# Mutations in a nanobody designed against a Saccharibacteria thioredoxin

The target was thioredoxin from Candidatus Saccharibacteria bacterium, possibly a single domain of it: MKLVILYRPLSEHGSKTEEFMREYRRIYPESKIEVIEIDTREGMAMASLYDVVQYPAILALRTDGSVADIWQGDNFPLMQEVLATTRT

The starting binder was a nanobody (VHH): QVKLQESGGGLVQPGGSLRLSCASSVPVSSLNAMGWYRQAPGKQRELVAGIKSSGSTTYADSVKGRFTISRDDAKNTVFLQMNSLTTEDTAVYYCNAILIPNYILDDYWGQGTQVTVSS

Predicted starting complex, target first:
């Protein structure tokens, strides 16, 4: 299971996203979160592939690339909720 | 490791101007983004202005038309020109840099520089 965050640095949601990731790493230092900037070829391709229409977005992806869960928009999930998804 | 050093803060009268500088220990062109945040007493830190490696800029609505972010790649420095200052601009201003090597976000902060707008 892999977590991927799609976000835009220096945006209205940028600081909140960075704070969420910082706190997540502090609480769960063994967990890995990958970050992709939206305004790149890869970020736009991922948003299209997974039908992401609001930012920031957190994608929980299985090793085969299928979606386990998606959270998008201003409603950040609880960190326990994200961790529970990655441990299953 | 990126080190950031702010300078240029101080006391200024309303309507005055200040220019903040943030020197980077690495080429600013190698960073994904650099910017300025500010925090007034009792308030949350807020984005003021930012500049991406592409040269693209972003401004908070409260500073549009008054503040200009720019960068000098030869000096490894980002500048914030602040004009038409009001007492609402009084805060500690922090330089921030964002680097995303291999999908891992690293963010770096300066120690902050005080800007006080007072008559």
């Amino acid at each position: 299971m892999k977590l991927v965050i799609l976000y835009r640095p220096l945006s209205e949601h940028g600081s909140k996203t960075e704070e969420f990731m910082r706190e997540y790493r502090r609480i769960y230092p063994e967990s890995k979160i990958e970050v992709i900037e939206i305004d790149t070829r890869e970020g736009m391709a991922m948003a299209s592939l997974y039908d992401v229409v609001q930012y920031p977005a957190i994608l929980a992806l299985r090793t085969d690339g299928s979606v386990a869960d998606i959270w998008q928009g201003d409603n950040f999930p609880l960190m326990q909720e994200v961790l529970a998804t990655t441990r299953t | 490791q990126v080190k950031l050093q702010e300078s240029g803060g101080g006391l200024v009268q309303p309507g005055g101007s200040l220019r903040l500088s943030c020197a980077s220990s690495v080429p600013v062109s190698s960073l994904n983004a650099m910017g300025w945040y500010r925090q007034a007493p009792g308030k949350q830190r807020e984005l003021v202005a930012g500049i991406k490696s592409s040269g693209s800029t972003t401004y908070a609505d409260s500073v549009k038309g008054r503040f200009t972010i720019s960068r000098d790649d030869a000096k490894n420095t980002v500048f914030l020109q602040m004009n038409s200052l009001t007492t609402e601009d009084t805060a500690v201003y922090y330089c921030n840099a964002i680097l995303i090597p291999n999908y891992i976000l690293d963010d770096y902060w300066g120690q902050g520089t005080q800007v006080t707008v007072s008559s």

In the starting model, the binder's CDR3 lay along the target strand from Glu34 to Ile36 and reached the helix bearing Glu18 and Arg22. CDR1 and framework residues met the target's loop residue Leu10, while CDR2 faced its acidic Glu37 and Asp39. Numbering is sequential along each chain and follows no antibody scheme.

Every structure and binding effect described here was computed, not measured. Each candidate was compared with its parent, the best design up to that point. Mutated residues belong to the binder, and their contact partners to the target.

## 1. Asp107 to Tyr

Taken alone, Asp107 to Tyr was predicted to leave binding about as tight as the parent's. The aspartate formed a salt bridge with Arg22 but sat near the like-charged Glu18. Tyrosine rested against both and hydrogen-bonded to Arg22, apparently an even trade. Asp107 stayed.

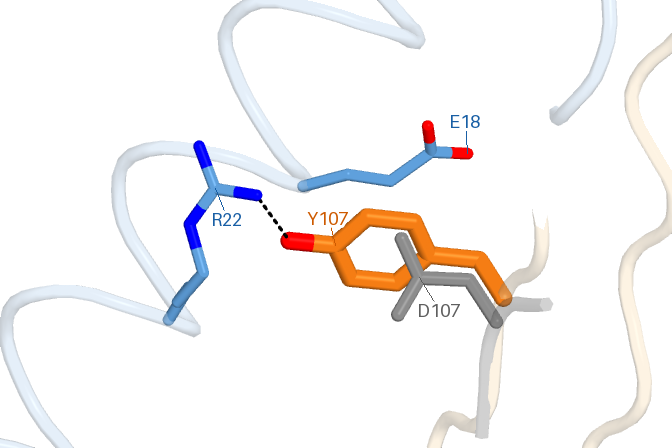
Asp107 to Tyr beside Glu18 and Arg22, with the old side chain gray, the new one orange and target residues blue. Throughout, dashed lines are the polar contacts of just the one model drawn; a bond that most other predictions lack is treated as absent in the text.

## 2. Ala33 to Ser, Ile100 to Val

The computed interface for Ala33 to Ser with Ile100 to Val was far worse than the parent's. Ala33 in CDR1 had touched Leu10, and Ile100 in CDR3 had touched Val35. The candidate could not be placed reliably, perhaps because both nonpolar contacts were weakened.

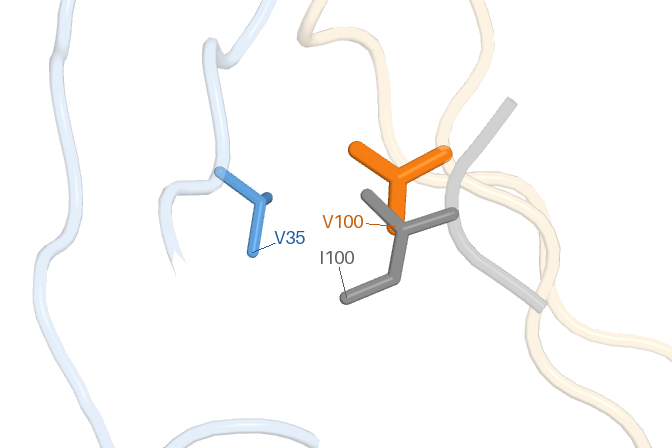
Ile100 to Val beside target Val35.

## 3. Ala33 to Asp, Tyr103 to Phe

With Ala33 to Asp and Tyr103 to Phe, predicted affinity fell far below the parent's, and no dependable binding mode emerged. Aspartate would put a charge against hydrophobic Leu10, while phenylalanine would forfeit the hydrogen bond from CDR3's Tyr103 to Glu42. Either could have been responsible.

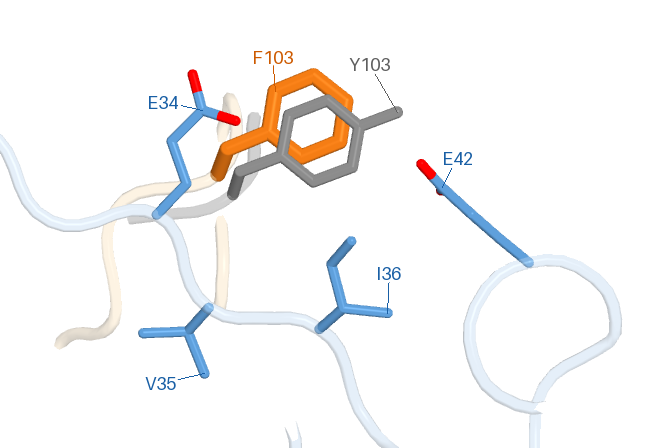
Tyr103 to Phe, laid onto the parent's pose, with target Glu34, Val35, Ile36 and Glu42.

## 4. Gly50 to Phe, Tyr103 to Asn, Leu105 to Arg

Modelled binding with Gly50 to Phe, Tyr103 to Asn and Leu105 to Arg worsened sharply, leaving the pose uncertain. Gly50 in CDR2 had only grazed Leu10, Tyr103 had covered Glu34, Ile36 and Glu42, and Leu105 had nestled against Tyr7, Glu18 and Val35. Crowding, lost packing and a partly buried charge were all plausible causes.

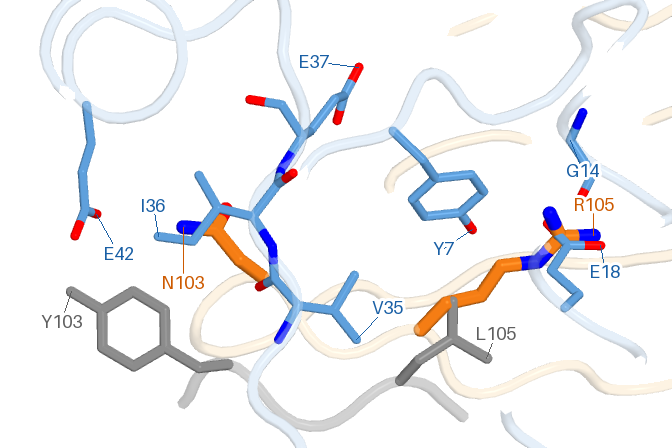
Leu105 to Arg and Tyr103 to Asn, laid onto the parent's pose, near target Tyr7, Glu18, Val35, Ile36 and Glu42.

## 5. Gly35 to Asp, Leu105 to Ile

The candidate combining Gly35 to Asp and Leu105 to Ile was expected to bind much less tightly than the parent. Its placement was unresolved. Binder Gly35 had lain just within reach of Leu10, where a carboxylate might be unwelcome, and isoleucine's branching may have fitted poorly against target Val35.

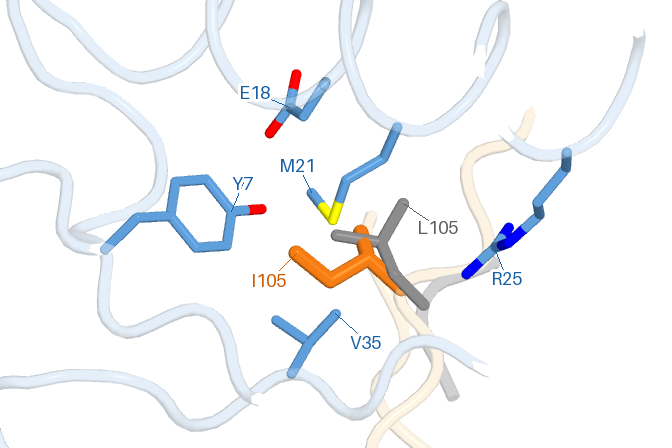
Leu105 to Ile, laid onto the parent's pose, among target Tyr7, Glu18, Met21, Arg25 and Val35.

## 6. Tyr103 to Arg, Leu105 to Phe

The predicted interface for Tyr103 to Arg with Leu105 to Phe was better than the parent's. Arg103 preserved the backbone hydrogen bond to Val35 and formed salt bridges with Glu34 and Glu42, despite the nearby positive Lys2. Phe105 left Tyr7, kept Glu18 and Val35, and spread across the helix to Met21, Arg22 and Arg25, with a backbone hydrogen bond to Arg25.

Elsewhere, binder Leu47, Thr58 and Ile98 gained contact with Ser15, Ser11 and Leu10, respectively. Charge pairing and broader packing may both have helped, though neither was tested alone. This candidate became the parent.

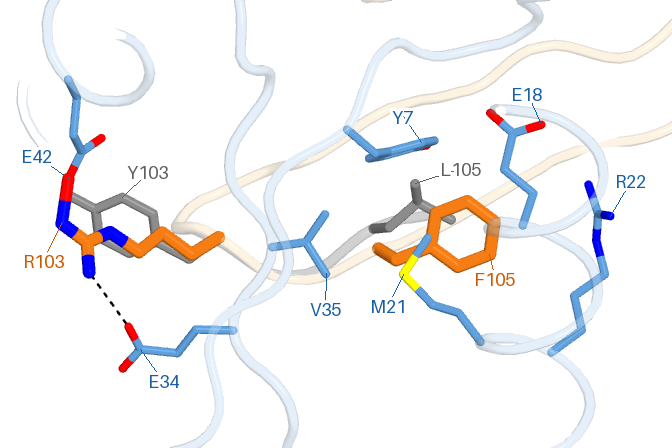
Tyr103 to Arg and Leu105 to Phe, with target Glu18, Met21, Arg22, Glu34, Val35 and Glu42.

## 7. Ile100 to Val

Relative to the new parent, Ile100 to Val lowered the predicted affinity. Valine still reached Val35, so the contacts did not explain the decline. Being one methyl group smaller, it may have filled the space less completely.

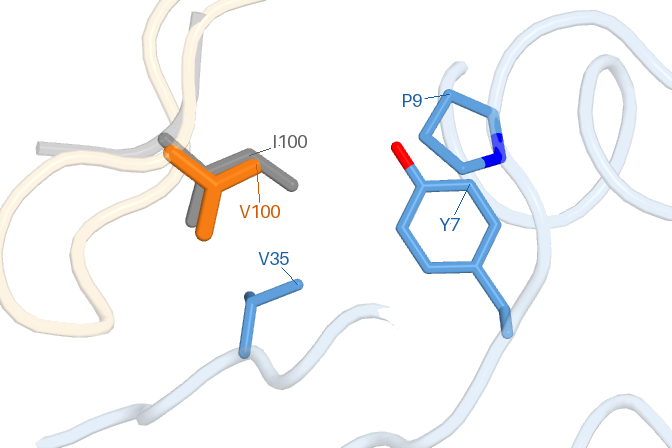
Ile100 to Val near target Tyr7, Pro9 and Val35.

## 8. Phe105 to Arg

Computed binding with Phe105 to Arg worsened greatly, and no trustworthy pose remained. The ring had lain against Met21 and Val35, alongside Glu18, Arg22 and Arg25. Arginine probably suited neither the nonpolar surface nor the neighbouring positive charges.

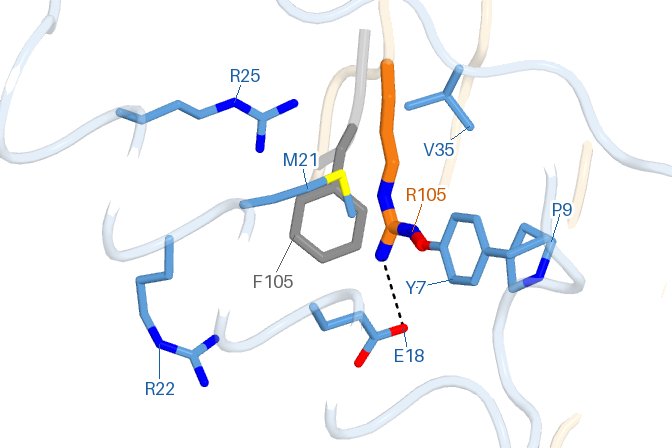
Phe105 to Arg among target Glu18, Met21, Arg22, Arg25 and Val35.

## 9. Gly50 to Ala, Arg103 to Phe, Asp106 to Asn

Together, Gly50 to Ala, Arg103 to Phe and Asp106 to Asn were predicted to make binding much weaker than the parent's. The complex was poorly defined. Phenylalanine could not reproduce the salt bridges to Glu34 and Glu42, a plausible cost. Gly50 and Asp106 had only brushed Leu10 and Arg25, respectively, but their mutations could also have contributed.

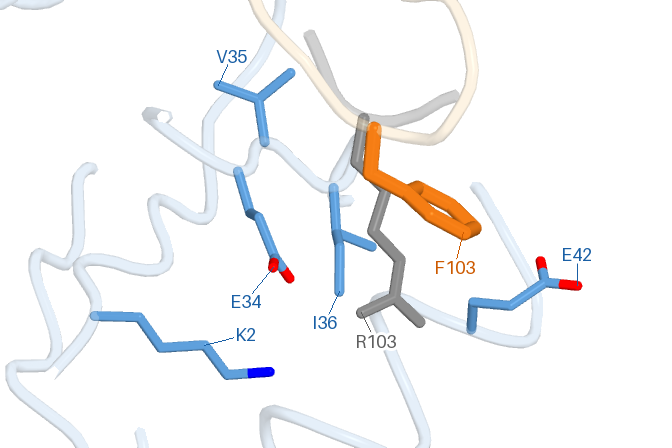
Arg103 to Phe near target Lys2, Glu34, Val35, Ile36 and Glu42.

## 10. Ile98 to Tyr

The modelled interface for Ile98 to Tyr was better than the parent's. This CDR3 position kept its packing against Pro9 and Leu10 and exchanged Glu18 for Glu37, to which it hydrogen-bonded. Tyrosine seemed to suit a spot where a nonpolar loop adjoined a carboxylate.

Nearby, binder Ile100 gained Glu37 and Phe105 gained Pro9, while Asp107 again approached the like-charged Glu18. In the framework, Arg45 lost both a salt bridge to Glu19 and an unfavorable proximity to Arg22, and Leu47 left Ser15. Tyr98 was carried forward.

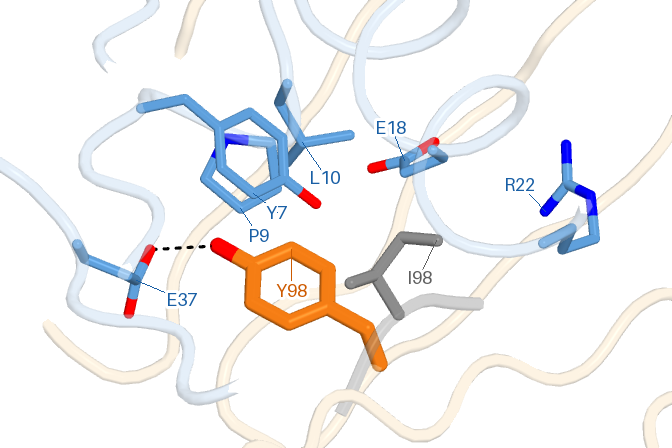
Ile98 to Tyr with target Pro9, Leu10, Glu18 and Glu37.

## 11. Phe105 to Trp

For Phe105 to Trp, expected affinity dropped far below the parent's. Tryptophan hydrogen-bonded to Tyr7 and reached Arg22 and Arg25, but gave up Pro9. Binder Tyr37 and Tyr98 both lost Leu10, suggesting that the larger ring gained local contacts by pushing the binder off the target loop.

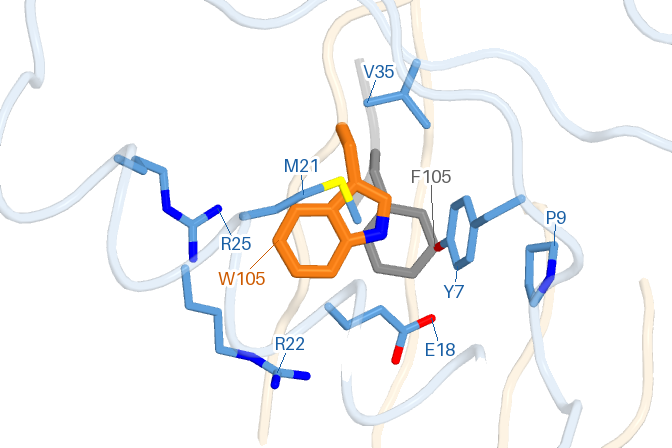
Phe105 to Trp among target Tyr7, Pro9, Met21, Arg22, Arg25 and Val35.

## 12. Asn32 to Arg, Ala33 to Pro, Gly50 to Ser

Predicted binding with Asn32 to Arg, Ala33 to Pro and Gly50 to Ser deteriorated severely, with no clear docking arrangement. Asn32 had hydrogen-bonded to Glu37, and the other two had skimmed Leu10. Loss of that bond, distortion of CDR1 by proline or crowding at position 50 might each have mattered.

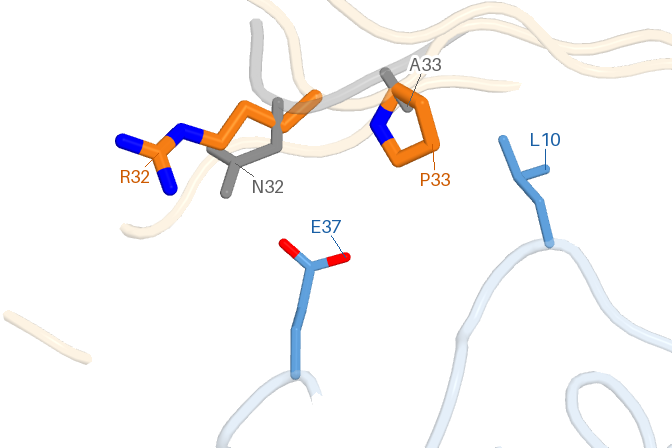
Ala33 to Pro and Asn32 to Arg, laid onto the parent's pose, beside target Leu10 and Glu37.

## 13. Tyr98 to Arg, Arg103 to His, Phe105 to Tyr

The candidate carrying Tyr98 to Arg, Arg103 to His and Phe105 to Tyr was expected to bind far less tightly than the parent. It lacked a reliable pose. The mutations removed the ring beside Pro9 and Leu10, offered Glu34 and Glu42 a mostly neutral partner, and added a hydroxyl to the ring that had met Met21 and Val35. Their effects could not be separated.

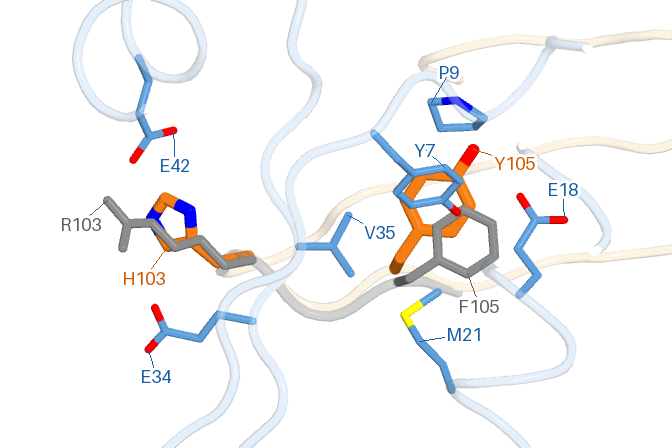
Phe105 to Tyr and Arg103 to His, laid onto the parent's pose, near target Pro9, Met21, Glu34, Val35 and Glu42.

## 14. Ile100 to Thr, Phe105 to Tyr, Asp107 to Ser

The computed interface for Ile100 to Thr, Phe105 to Tyr and Asp107 to Ser was much poorer than the parent's, and its geometry was uncertain. The side chains at 100 and 105, which had both met Val35, became more polar, and serine could not keep the salt bridge to Arg22. Any of these changes might have hurt.

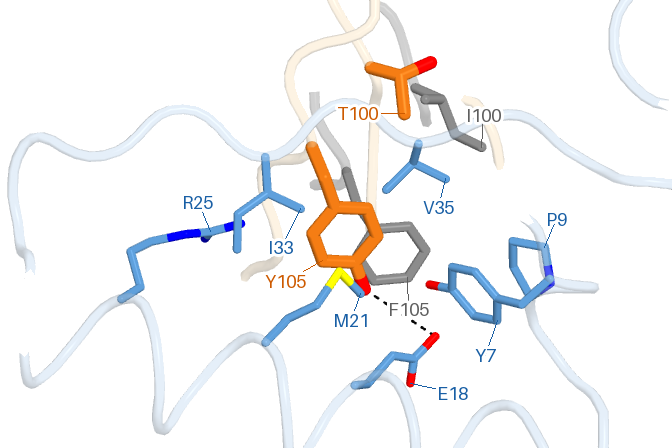
Phe105 to Tyr and Ile100 to Thr, with target Tyr7, Pro9, Glu18, Met21 and Val35.

## 15. Leu31 to Phe, Lys52 to Tyr, Pro101 to Val

With Leu31 to Phe, Lys52 to Tyr and Pro101 to Val, predicted affinity rose above the parent's. Position 52 in CDR2 traded a salt bridge with Asp39 for packing against Leu10, while binder Tyr37 lost Leu10 and Ile100 lost Val35. Positions 31 and 101 had no consistent target contact before or after.

Covering Leu10 with a ring was a plausible benefit, but the other mutations could have acted through loop shape. All three were carried forward.

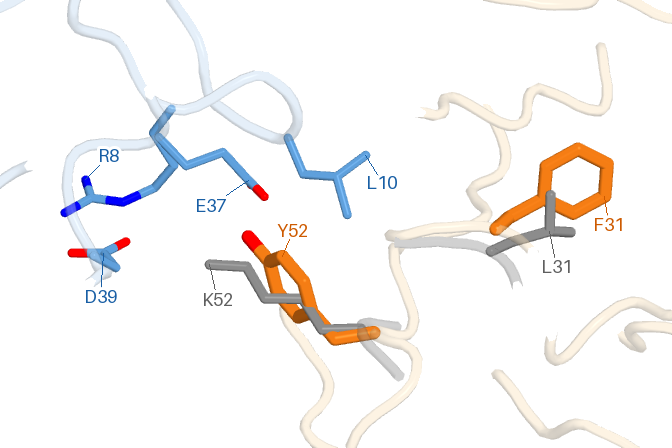
Lys52 to Tyr and Leu31 to Phe, with target Arg8, Leu10, Glu37 and Asp39.

## 16. Tyr98 to Phe

Modelled binding with Tyr98 to Phe worsened drastically, and the binder could no longer be positioned with confidence. Only the hydroxyl that bonded to Glu37 had been removed. Since isoleucine had supported a pose in earlier parents without that bond, the hydroxyl may matter especially when a ring sits against this carboxylate.

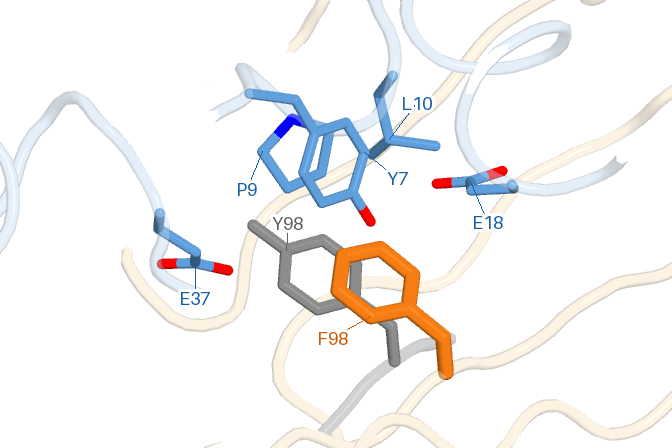
Tyr98 to Phe near target Pro9, Leu10 and Glu37.

## 17. Thr58 to Val

On its own, Thr58 to Val gave a candidate predicted to bind about as tightly as the parent. Both similarly shaped side chains touched Leu10 from CDR2, suggesting that the threonine hydroxyl mattered little. Thr58 was retained.

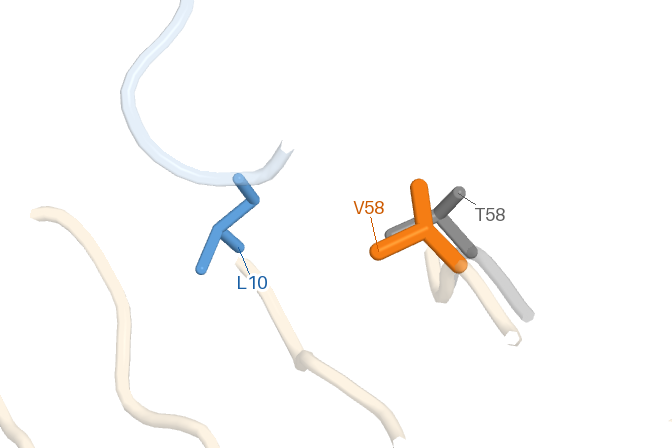
Thr58 to Val beside target Leu10.

## The final design and the target's preferences

Candidate 15 was the best design, with predicted binding far better than that of the starting nanobody. It carried Leu31 to Phe, Lys52 to Tyr, Ile98 to Tyr, Pro101 to Val, Tyr103 to Arg and Leu105 to Phe.

Its sequence was: QVKLQESGGGLVQPGGSLRLSCASSVPVSSFNAMGWYRQAPGKQRELVAGIYSSGSTTYADSVKGRFTISRDDAKNTVFLQMNSLTTEDTAVYYCNAYLIVNRIFDDYWGQGTQVTVSS

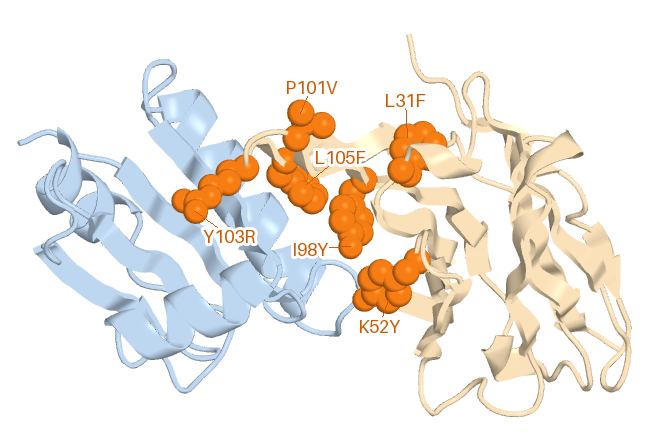
The final complex, with the target pale blue, the binder pale orange and side chains that differ from the start as orange spheres.

The predictions favored an interface carried by CDR3. Position 98 preferred tyrosine, with its ring against target Pro9 and Leu10 and its hydroxyl bonded to Glu37. Position 105 suited phenylalanine, a nonpolar ring among Pro9, Glu18, Met21 and Val35. At 103, arginine bridged Glu34 and Glu42 while its backbone paired with Val35, although its contribution was never isolated. Isoleucine was favored over valine at 100.

Around this core, binder Ala33, Leu47, Tyr52 and Thr58 enclosed target Leu10, and Asn32 bonded to Glu37. Position 58 tolerated valine, and 107 tolerated tyrosine in the starting design.

The predictions argued most clearly against arginine or tryptophan at 105 and against removing the Tyr98 hydroxyl. Replacing the binder's small Ala33, Gly35 or Gly50 near Leu10 always accompanied large predicted losses, but only alongside other mutations, so the case for preserving them was less certain.